A protein surface that mixes helix and strand poses a double chemical problem: a binder must cover exposed aromatic and aliphatic groups while giving polar groups a fair exchange for the water they lose. Here that surface belongs to a putative acetyltransferase from Sphingobacterium, and the binder is a 94-residue minibinder. All structures and outcomes described below are computed predictions, not experimental findings.

Target sequence: MEISIRKGILSELPQIKELFAGTITSVCQTDYNAEQLEAWKSSISNTERWNNLIKNQYFIVAEIDKEIVGFASLDHGNYIDMLYVHKDFQRQGIAQRLYDHLEHKSKYSNMESLTADVSKTAKPFFERNGFTTIARQVQVRSAVEIVNYKMQKTF

Starting binder: MRLTPKEFLDKIVEMQRSGAKGANIFDAIDEAMSELGVNAYPYAKEVYEVVDFILAGRIEEGMKKLLRVLEASEVPKEAIEYFREVYELSKKEN

Predicted starting complex, target first:
């Protein structure tokens, strides 16, 4: 399978949001309960946030055979806001390909570090890429507590 | 409006001289390639190596590498011809 990376475009938001929700439901269920997963997915309704991701961040998508199979975003050159891979395309190197583009963008923008707020599910991936945890965080969304980790990689 | 090969080379030279960030140089190359129907992202590793040459002031070597990447790829002949002219122009700047 040939993975192709490119900039995402605003008209693709419906597919991107569907991918986001599907991955949370299918891939993250071993680390989060159903109430937490629903609270996490509720961000889909925040139209302004999603428009901002594509319009104002470095937003890239991964494709296989013209299907979007992953996406990622980098805010201000040093904050990884999104990194998601389609539930049916896990473990095929897609996350690594997306991440490598984010790291290159950050390094060549002369940033000194990358940071991210990382789910329990994604934490091992970020550790393998040289991130360390600098804080455990409890986020409250719709009265539901969701744990994530502030992680950092210094170049 | 697509830049001519000379206009593109002049832009790269000016970006290097003015201390542009490597990411901005990458974006300039991607823009030129996109105008010719070529997405730079499949070649990002190689294009960042081109950027490294440019940042070091070795513009001719960078343009040669970019041409070689495109010649080894299934890209439109027009793109190869464009960047071949860029490379030839870069040799005259020495």
């Amino acid at each position: 399978m040939e993975i192709s990376i490119r900039k995402g475009i605003l008209s693709e938001l419906p597919q991107i949001k569907e991918l986001f929700a599907g991955t949370i439901t299918s891939v993250c269920q071993t680390d989060y309960n159903a109430e937490q997963l629903e609270a996490w997915k509720s961000s889909i309704s925040n139209t302004e946030r999603w428009n901002n991701l594509i319009k104002n961040q470095y937003f890239i998508v991964a494709e296989i055979d013209k299907e979007i199979v992953g996406f990622a975003s980098l805010d201000h050159g040093n904050y990884i806001d999104m990194l998601y891979v389609h539930k049916d395309f896990q473990r095929q190197g897609i996350a690594q390909r997306l991440y490598d583009h984010l790291e290159h963008k950050s390094k060549y923008s002369n940033m000194e570090s990358l940071t991210a707020d990382v789910s329990k599910t994604a934490k091992p991936f970020f550790e393998r890429n040289g991130f360390t945890t600098i804080a455990r965080q409890v986020q409250v969304r719709s009265a539901v507590e969701i744990v994530n980790y502030k992680m950092q990689k210094t170049f | 409006m697509r830049l001519t090969p000379k206009e593109f080379l002049d832009k790269i030279v000016e970006m290097q001289r003015s201390g542009a960030k490597g990411a901005n140089i990458f974006d300039a190359i991607d823009e030129a390639m996109s105008e010719l129907g070529v997405n730079a992202y499949p070649y990002a590793k190689e294009v960042y190596e081109v950027v490294d040459f440019i940042l070091a002031g070795r513009i001719e070597e960078g343009m040669k590498k970019l041409l070689r990447v495109l010649e080894a790829s299934e890209v439109p002949k027009e793109a190869i011809e464009y960047f071949r002219e860029v490379y030839e122009l870069s040799k005259k700047e020495n």

At the start, binder residues Gly22 and Ala23 form backbone hydrogen bonds with target Tyr108, which binder Tyr48, Val51 and Asp52 also contact. Binder Asn39 and Tyr41 reach the target's strands. Each candidate is built on, and compared with, the best design so far, called the template.

## Candidate 1

A23S with A44P is predicted to weaken affinity greatly. In the template, Ala23 rests against target Lys105, Tyr108 and Ser109, while Ala44 grazes target His101. The candidate cannot be placed reliably on the target. Proline may disturb helix 3, but the two mutations are not separated.

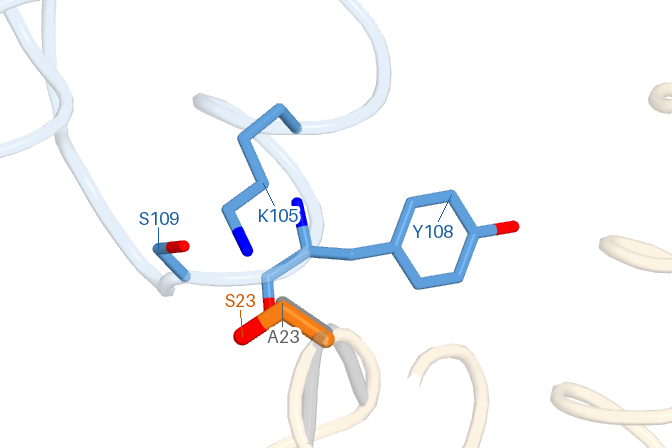
A23S overlaid on the template's pose near target Lys105, Tyr108 and Ser109, with the old side chain gray, the new one orange and target residues blue. The close-ups each come from a single predicted structure, whose polar contacts are dashed; the discussion ignores those that don't recur across predictions.

## Candidate 2

The modelled effect of A23S with N39Y on binding is a large reduction. The binder's loop residue Asn39 normally hydrogen-bonds to the backbone of target Ile5, a role the much longer tyrosine may be unable to fill. No dependable complex emerges, and Ser23 may share the blame.

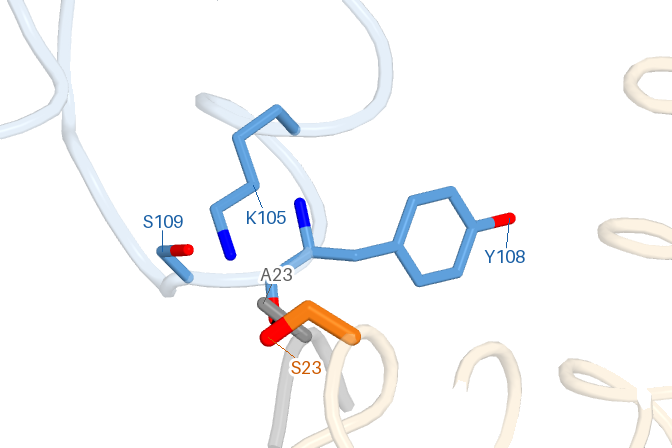
A23S beside target Lys105, Tyr108 and Ser109.

## Candidate 3

There is reason to expect that G22T with A23Y makes binding much weaker. Both positions lie in helix 2, where the template's backbone bonds to that of target Tyr108. Larger side chains plausibly obstruct so close an approach, although the candidate's placement is too uncertain to show this.

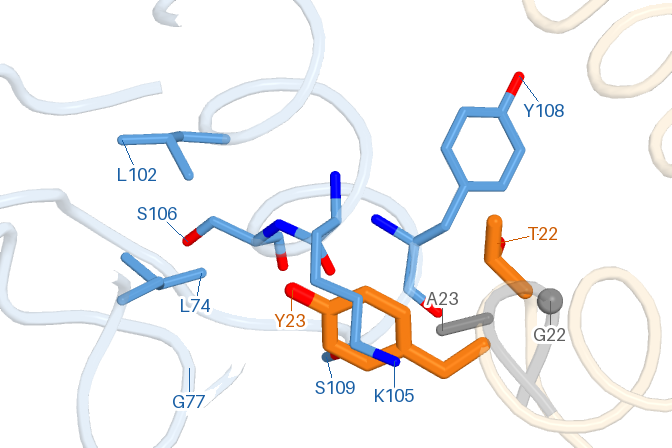
G22T and A23Y overlaid on the template's pose, with target residues including Lys105, Tyr108 and Ser109.

## Candidate 4

With Y41V and D52I on the binder, computed affinity falls far below the template's. Binder Tyr41 spans target Ile5, Lys7, Tyr58 and His101 and hydrogen-bonds to Tyr58, while binder Asp52 hydrogen-bonds to target Tyr108. Neither aliphatic side chain can form such a bond, which may explain why no convincing binding mode remains.

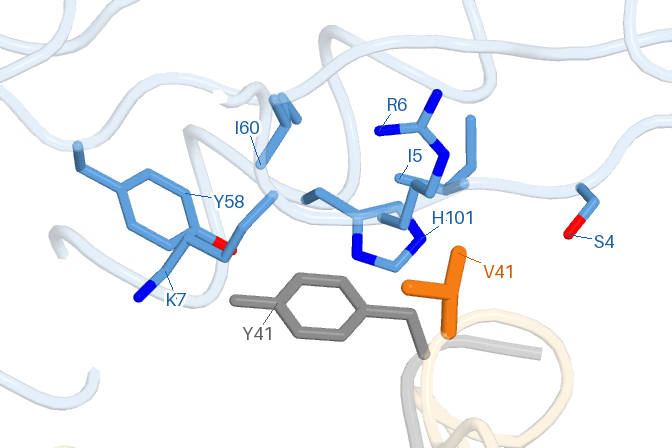
Y41V overlaid on the template's pose, with target residues including Ile5, Lys7, Tyr58 and His101.

## Candidate 5

S18A with A44L, set against the template, is predicted to bind more strongly. Where Ala44 only brushes target His101, Leu44 reaches from helix 3 to pack against target Asp100, His101 and His104. Binder Tyr41 also gains target Arg6 and binder Leu55 gains target Tyr108, while Ala23 loses target Ser109. Leucine probably fills space that alanine leaves empty, though S18A, which makes no lasting target contact, could contribute. Both mutations enter the template.

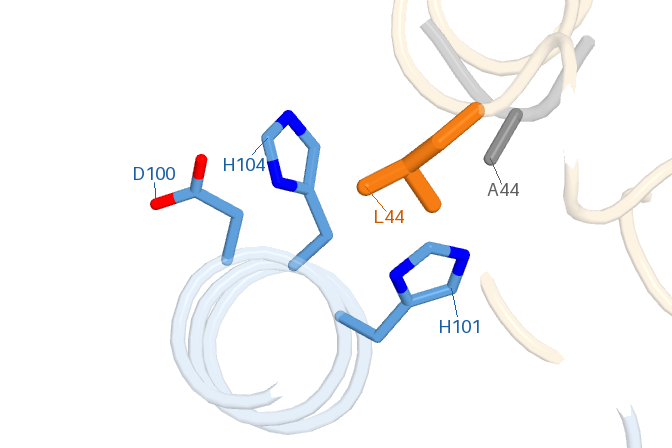
A44L beside target Asp100, His101 and His104.

## Candidate 6

The expected outcome of A72G with K77Q is no real change in binding. These positions, in binder helices 4 and 5, have no persistent contact with the target before or after mutation. Neither change is kept.

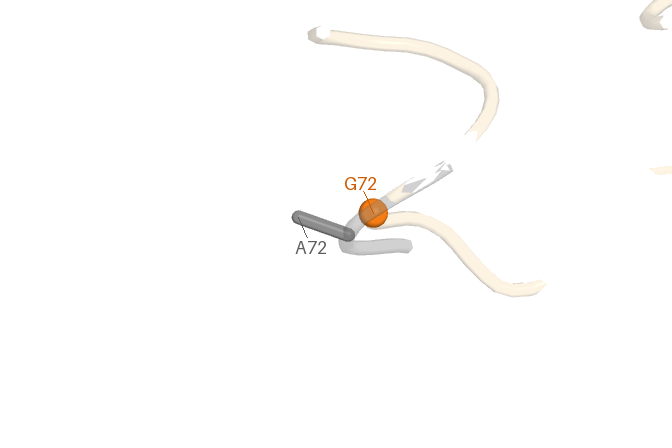
A72G, with no target residue near enough to draw.

## Candidate 7

K21H with D52K sharply weakens predicted affinity. The template's loop residue Lys21 leans on target Ser109, and its Asp52 both packs against and hydrogen-bonds to target Tyr108. Lysine at 52 is longer and oppositely charged, so it may spoil that bond, but the candidate has no reliable placement to examine.

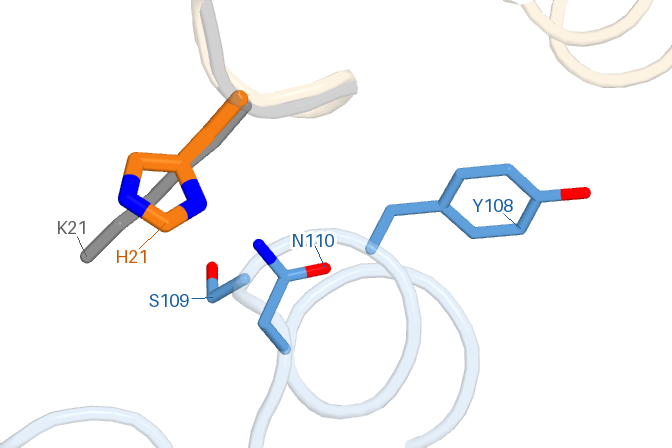
K21H overlaid on the template's pose near target Tyr108, Ser109 and Asn110.

## Candidate 8

The computed effect of G22I with Y48R, judged against the template, is a severe reduction in binding. Binder Tyr48 lies against target His104 and Tyr108, rings that a flexible, charged arginine may cover poorly. Isoleucine also adds bulk where Gly22 meets the target backbone. Either could account for the lack of a well-defined complex.

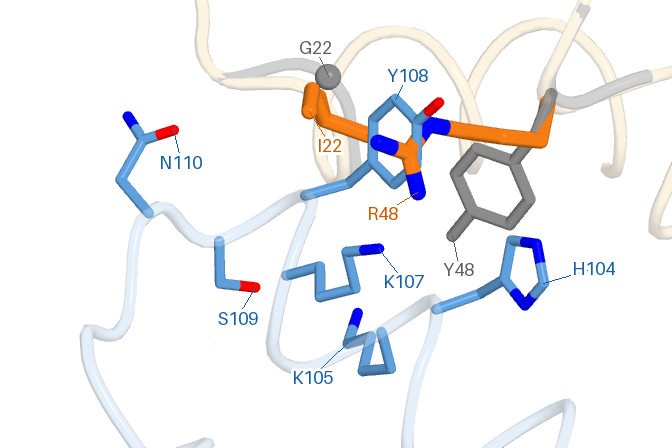
Y48R and G22I overlaid on the template's pose, with target residues including His104 and Tyr108.

## Candidate 9

L44Y with K45E is expected to make binding neither stronger nor weaker. Tyr44 covers target Asp100, His101 and His104 as leucine does, and Glu45 only skims target His104. Binder Ala23 regains target Ser109, while binder Leu55 loses target Tyr108. A ring seems tolerated at 44 without clear benefit, and the template stands.

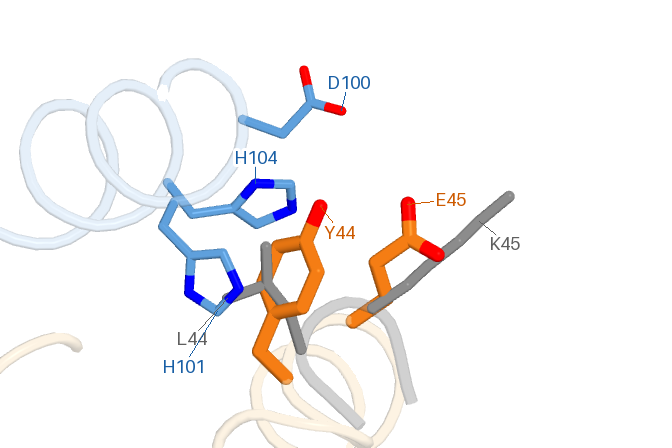
L44Y and K45E beside target Asp100, His101 and His104.

## Candidate 10

With A23S and Y41F on the binder, modelled affinity decreases. Ser23 keeps alanine's contacts and adds a hydrogen bond to target Ser109, so serine can fit here. Phe41 still packs on the target's strand and His101, but lacks the hydroxyl that bonds to target Tyr58, and its backbone hydrogen bond to target His101 also disappears. These losses are the likelier cause, although Y41F is not tested alone.

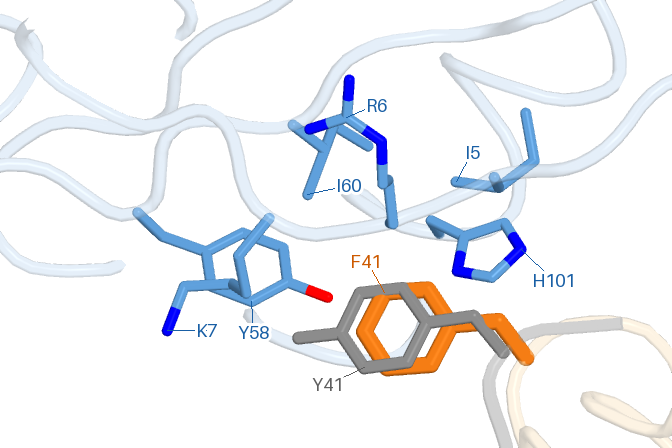
Y41F among target residues including Ile5, Tyr58 and His101.

## Candidate 11

K21L with A23Q is predicted to bind far more weakly than the template. Gln23 preserves alanine's contacts, and Leu21 adds target Asn110. However, the salt bridge from binder Asp27 to target Lys105 is lost, as is the packing of Leu44 on target Asp100. Accommodating the new side chains may shift the binder at the expense of contacts elsewhere.

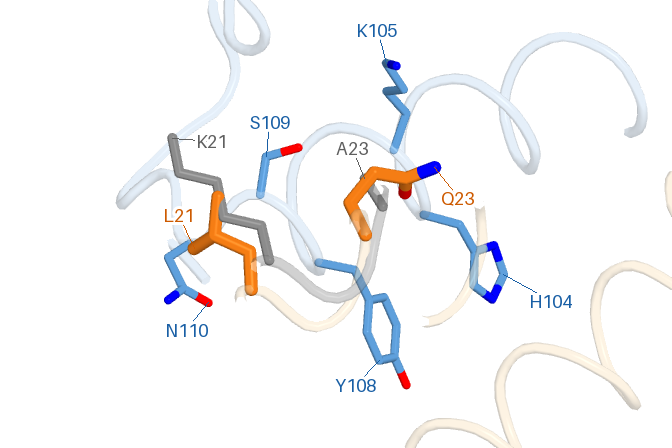
A23Q and K21L with target residues including Lys105, Tyr108, Ser109 and Asn110.

## Candidate 12

The computed outcome of F8A with P42D is a large gain in binding. Position 8, in helix 1, makes no sustained target contact in either form. Loop position 42 trades a glancing contact with target Arg97 for equally faint ones with target Ser4 and Ile5, and binder Ala23 stops packing on target Lys105. These contacts do not explain the gain; altered loop geometry or internal packing is only a conjecture. Both mutations enter the template.

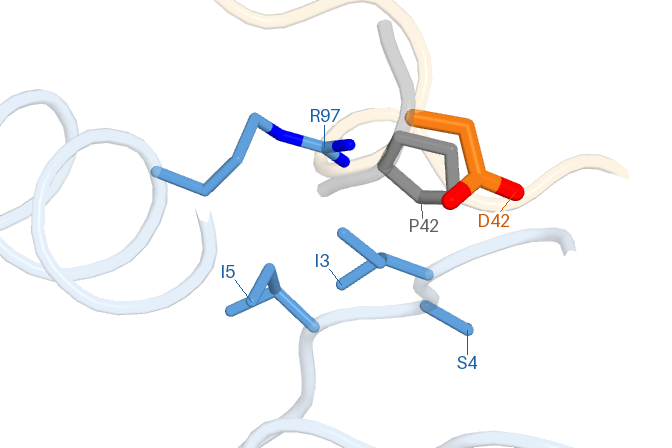
P42D beside target Ile3, Ser4, Ile5 and Arg97.

## Candidate 13

K21S with L44F leaves predicted affinity essentially as it is. Phe44 covers the same target residues as leucine, while the short Ser21 only grazes the region around target Ser109. Binder Ala23 gains target Lys105 and Ser109, but Tyr41 loses its backbone hydrogen bond to target His101. The changes may offset one another, and neither mutation is kept.

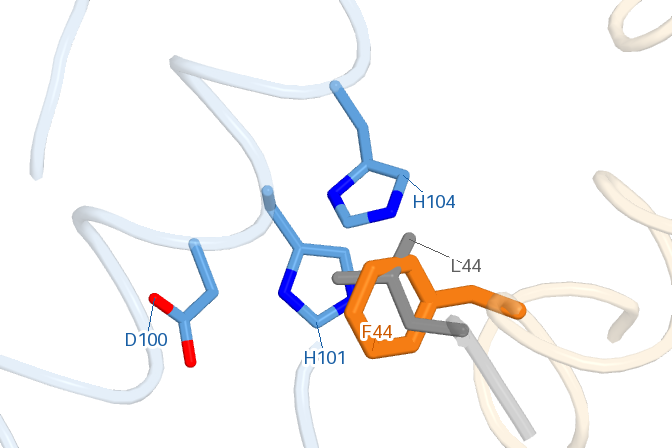
L44F beside target Asp100, His101 and His104.

## Candidate 14

The effect of K21S with D52L on modelled binding is a steep reduction. Leu52 still packs against target Tyr108 but cannot hydrogen-bond to it. The lighter contact at 21 and the loss of binder Tyr41's backbone bond both recur from the neutral candidate 13, which points to the removal of Asp52 as the probable cause.

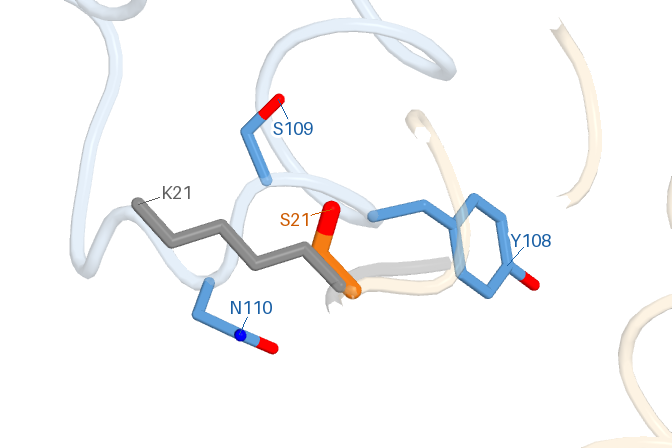
K21S beside target Tyr108, Ser109 and Asn110.

## Candidate 15

There is reason to expect that A8F with L44V makes binding far weaker. Val44 retains target His101 but no longer reaches target Asp100 or His104, suggesting that it is too short. The restored Phe8 again has no lasting target contact, yet it reverses part of candidate 12, so either mutation could be responsible.

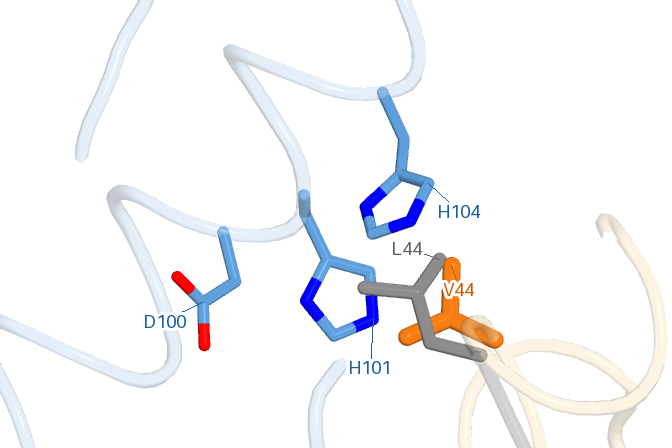
L44V beside target Asp100, His101 and His104.

## Final design and target preferences

The best design is candidate 12, which carries F8A, S18A, P42D and A44L. It is predicted to bind far better than the starting binder, with a confidently modelled interface.

Final binder: MRLTPKEALDKIVEMQRAGAKGANIFDAIDEAMSELGVNAYDYLKEVYEVVDFILAGRIEEGMKKLLRVLEASEVPKEAIEYFREVYELSKKEN

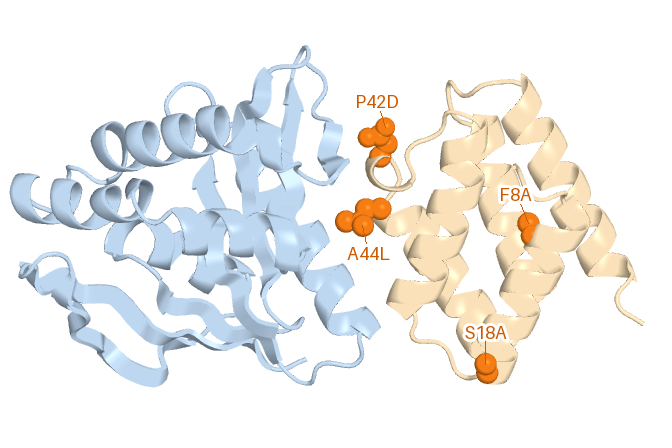
The whole final complex, with the target pale blue, the binder pale orange and side chains that differ from the start as orange spheres.

The predictions favor a binder that surrounds target Tyr108. Small residues at binder positions 22 and 23 supply backbone hydrogen bonds, Tyr48, Val51 and Leu55 supply aromatic and aliphatic packing, and Asp52 supplies a polar partner. Nearby, binder Asp27 pairs with target Lys105, while position 21 appears less demanding.

Along the same target helix, Asp100, His101 and His104 call for a sizeable hydrophobic side chain at binder position 44: leucine serves, and phenylalanine or tyrosine appears comparable. On the strand side, the models favor binder Asn39 bonding to the backbone of target Ile5, and binder Tyr41 offering both a ring for packing and a hydroxyl for target Tyr58. Binder Ala8 and Asp42 are best kept together, although their benefit is unexplained.

The predictions disfavor bulk at 22 or 23, short side chains at 44, and the loss of Tyr41, Tyr48, Asn39 or Asp52. Because every candidate changes two positions, each single-residue preference remains an inference.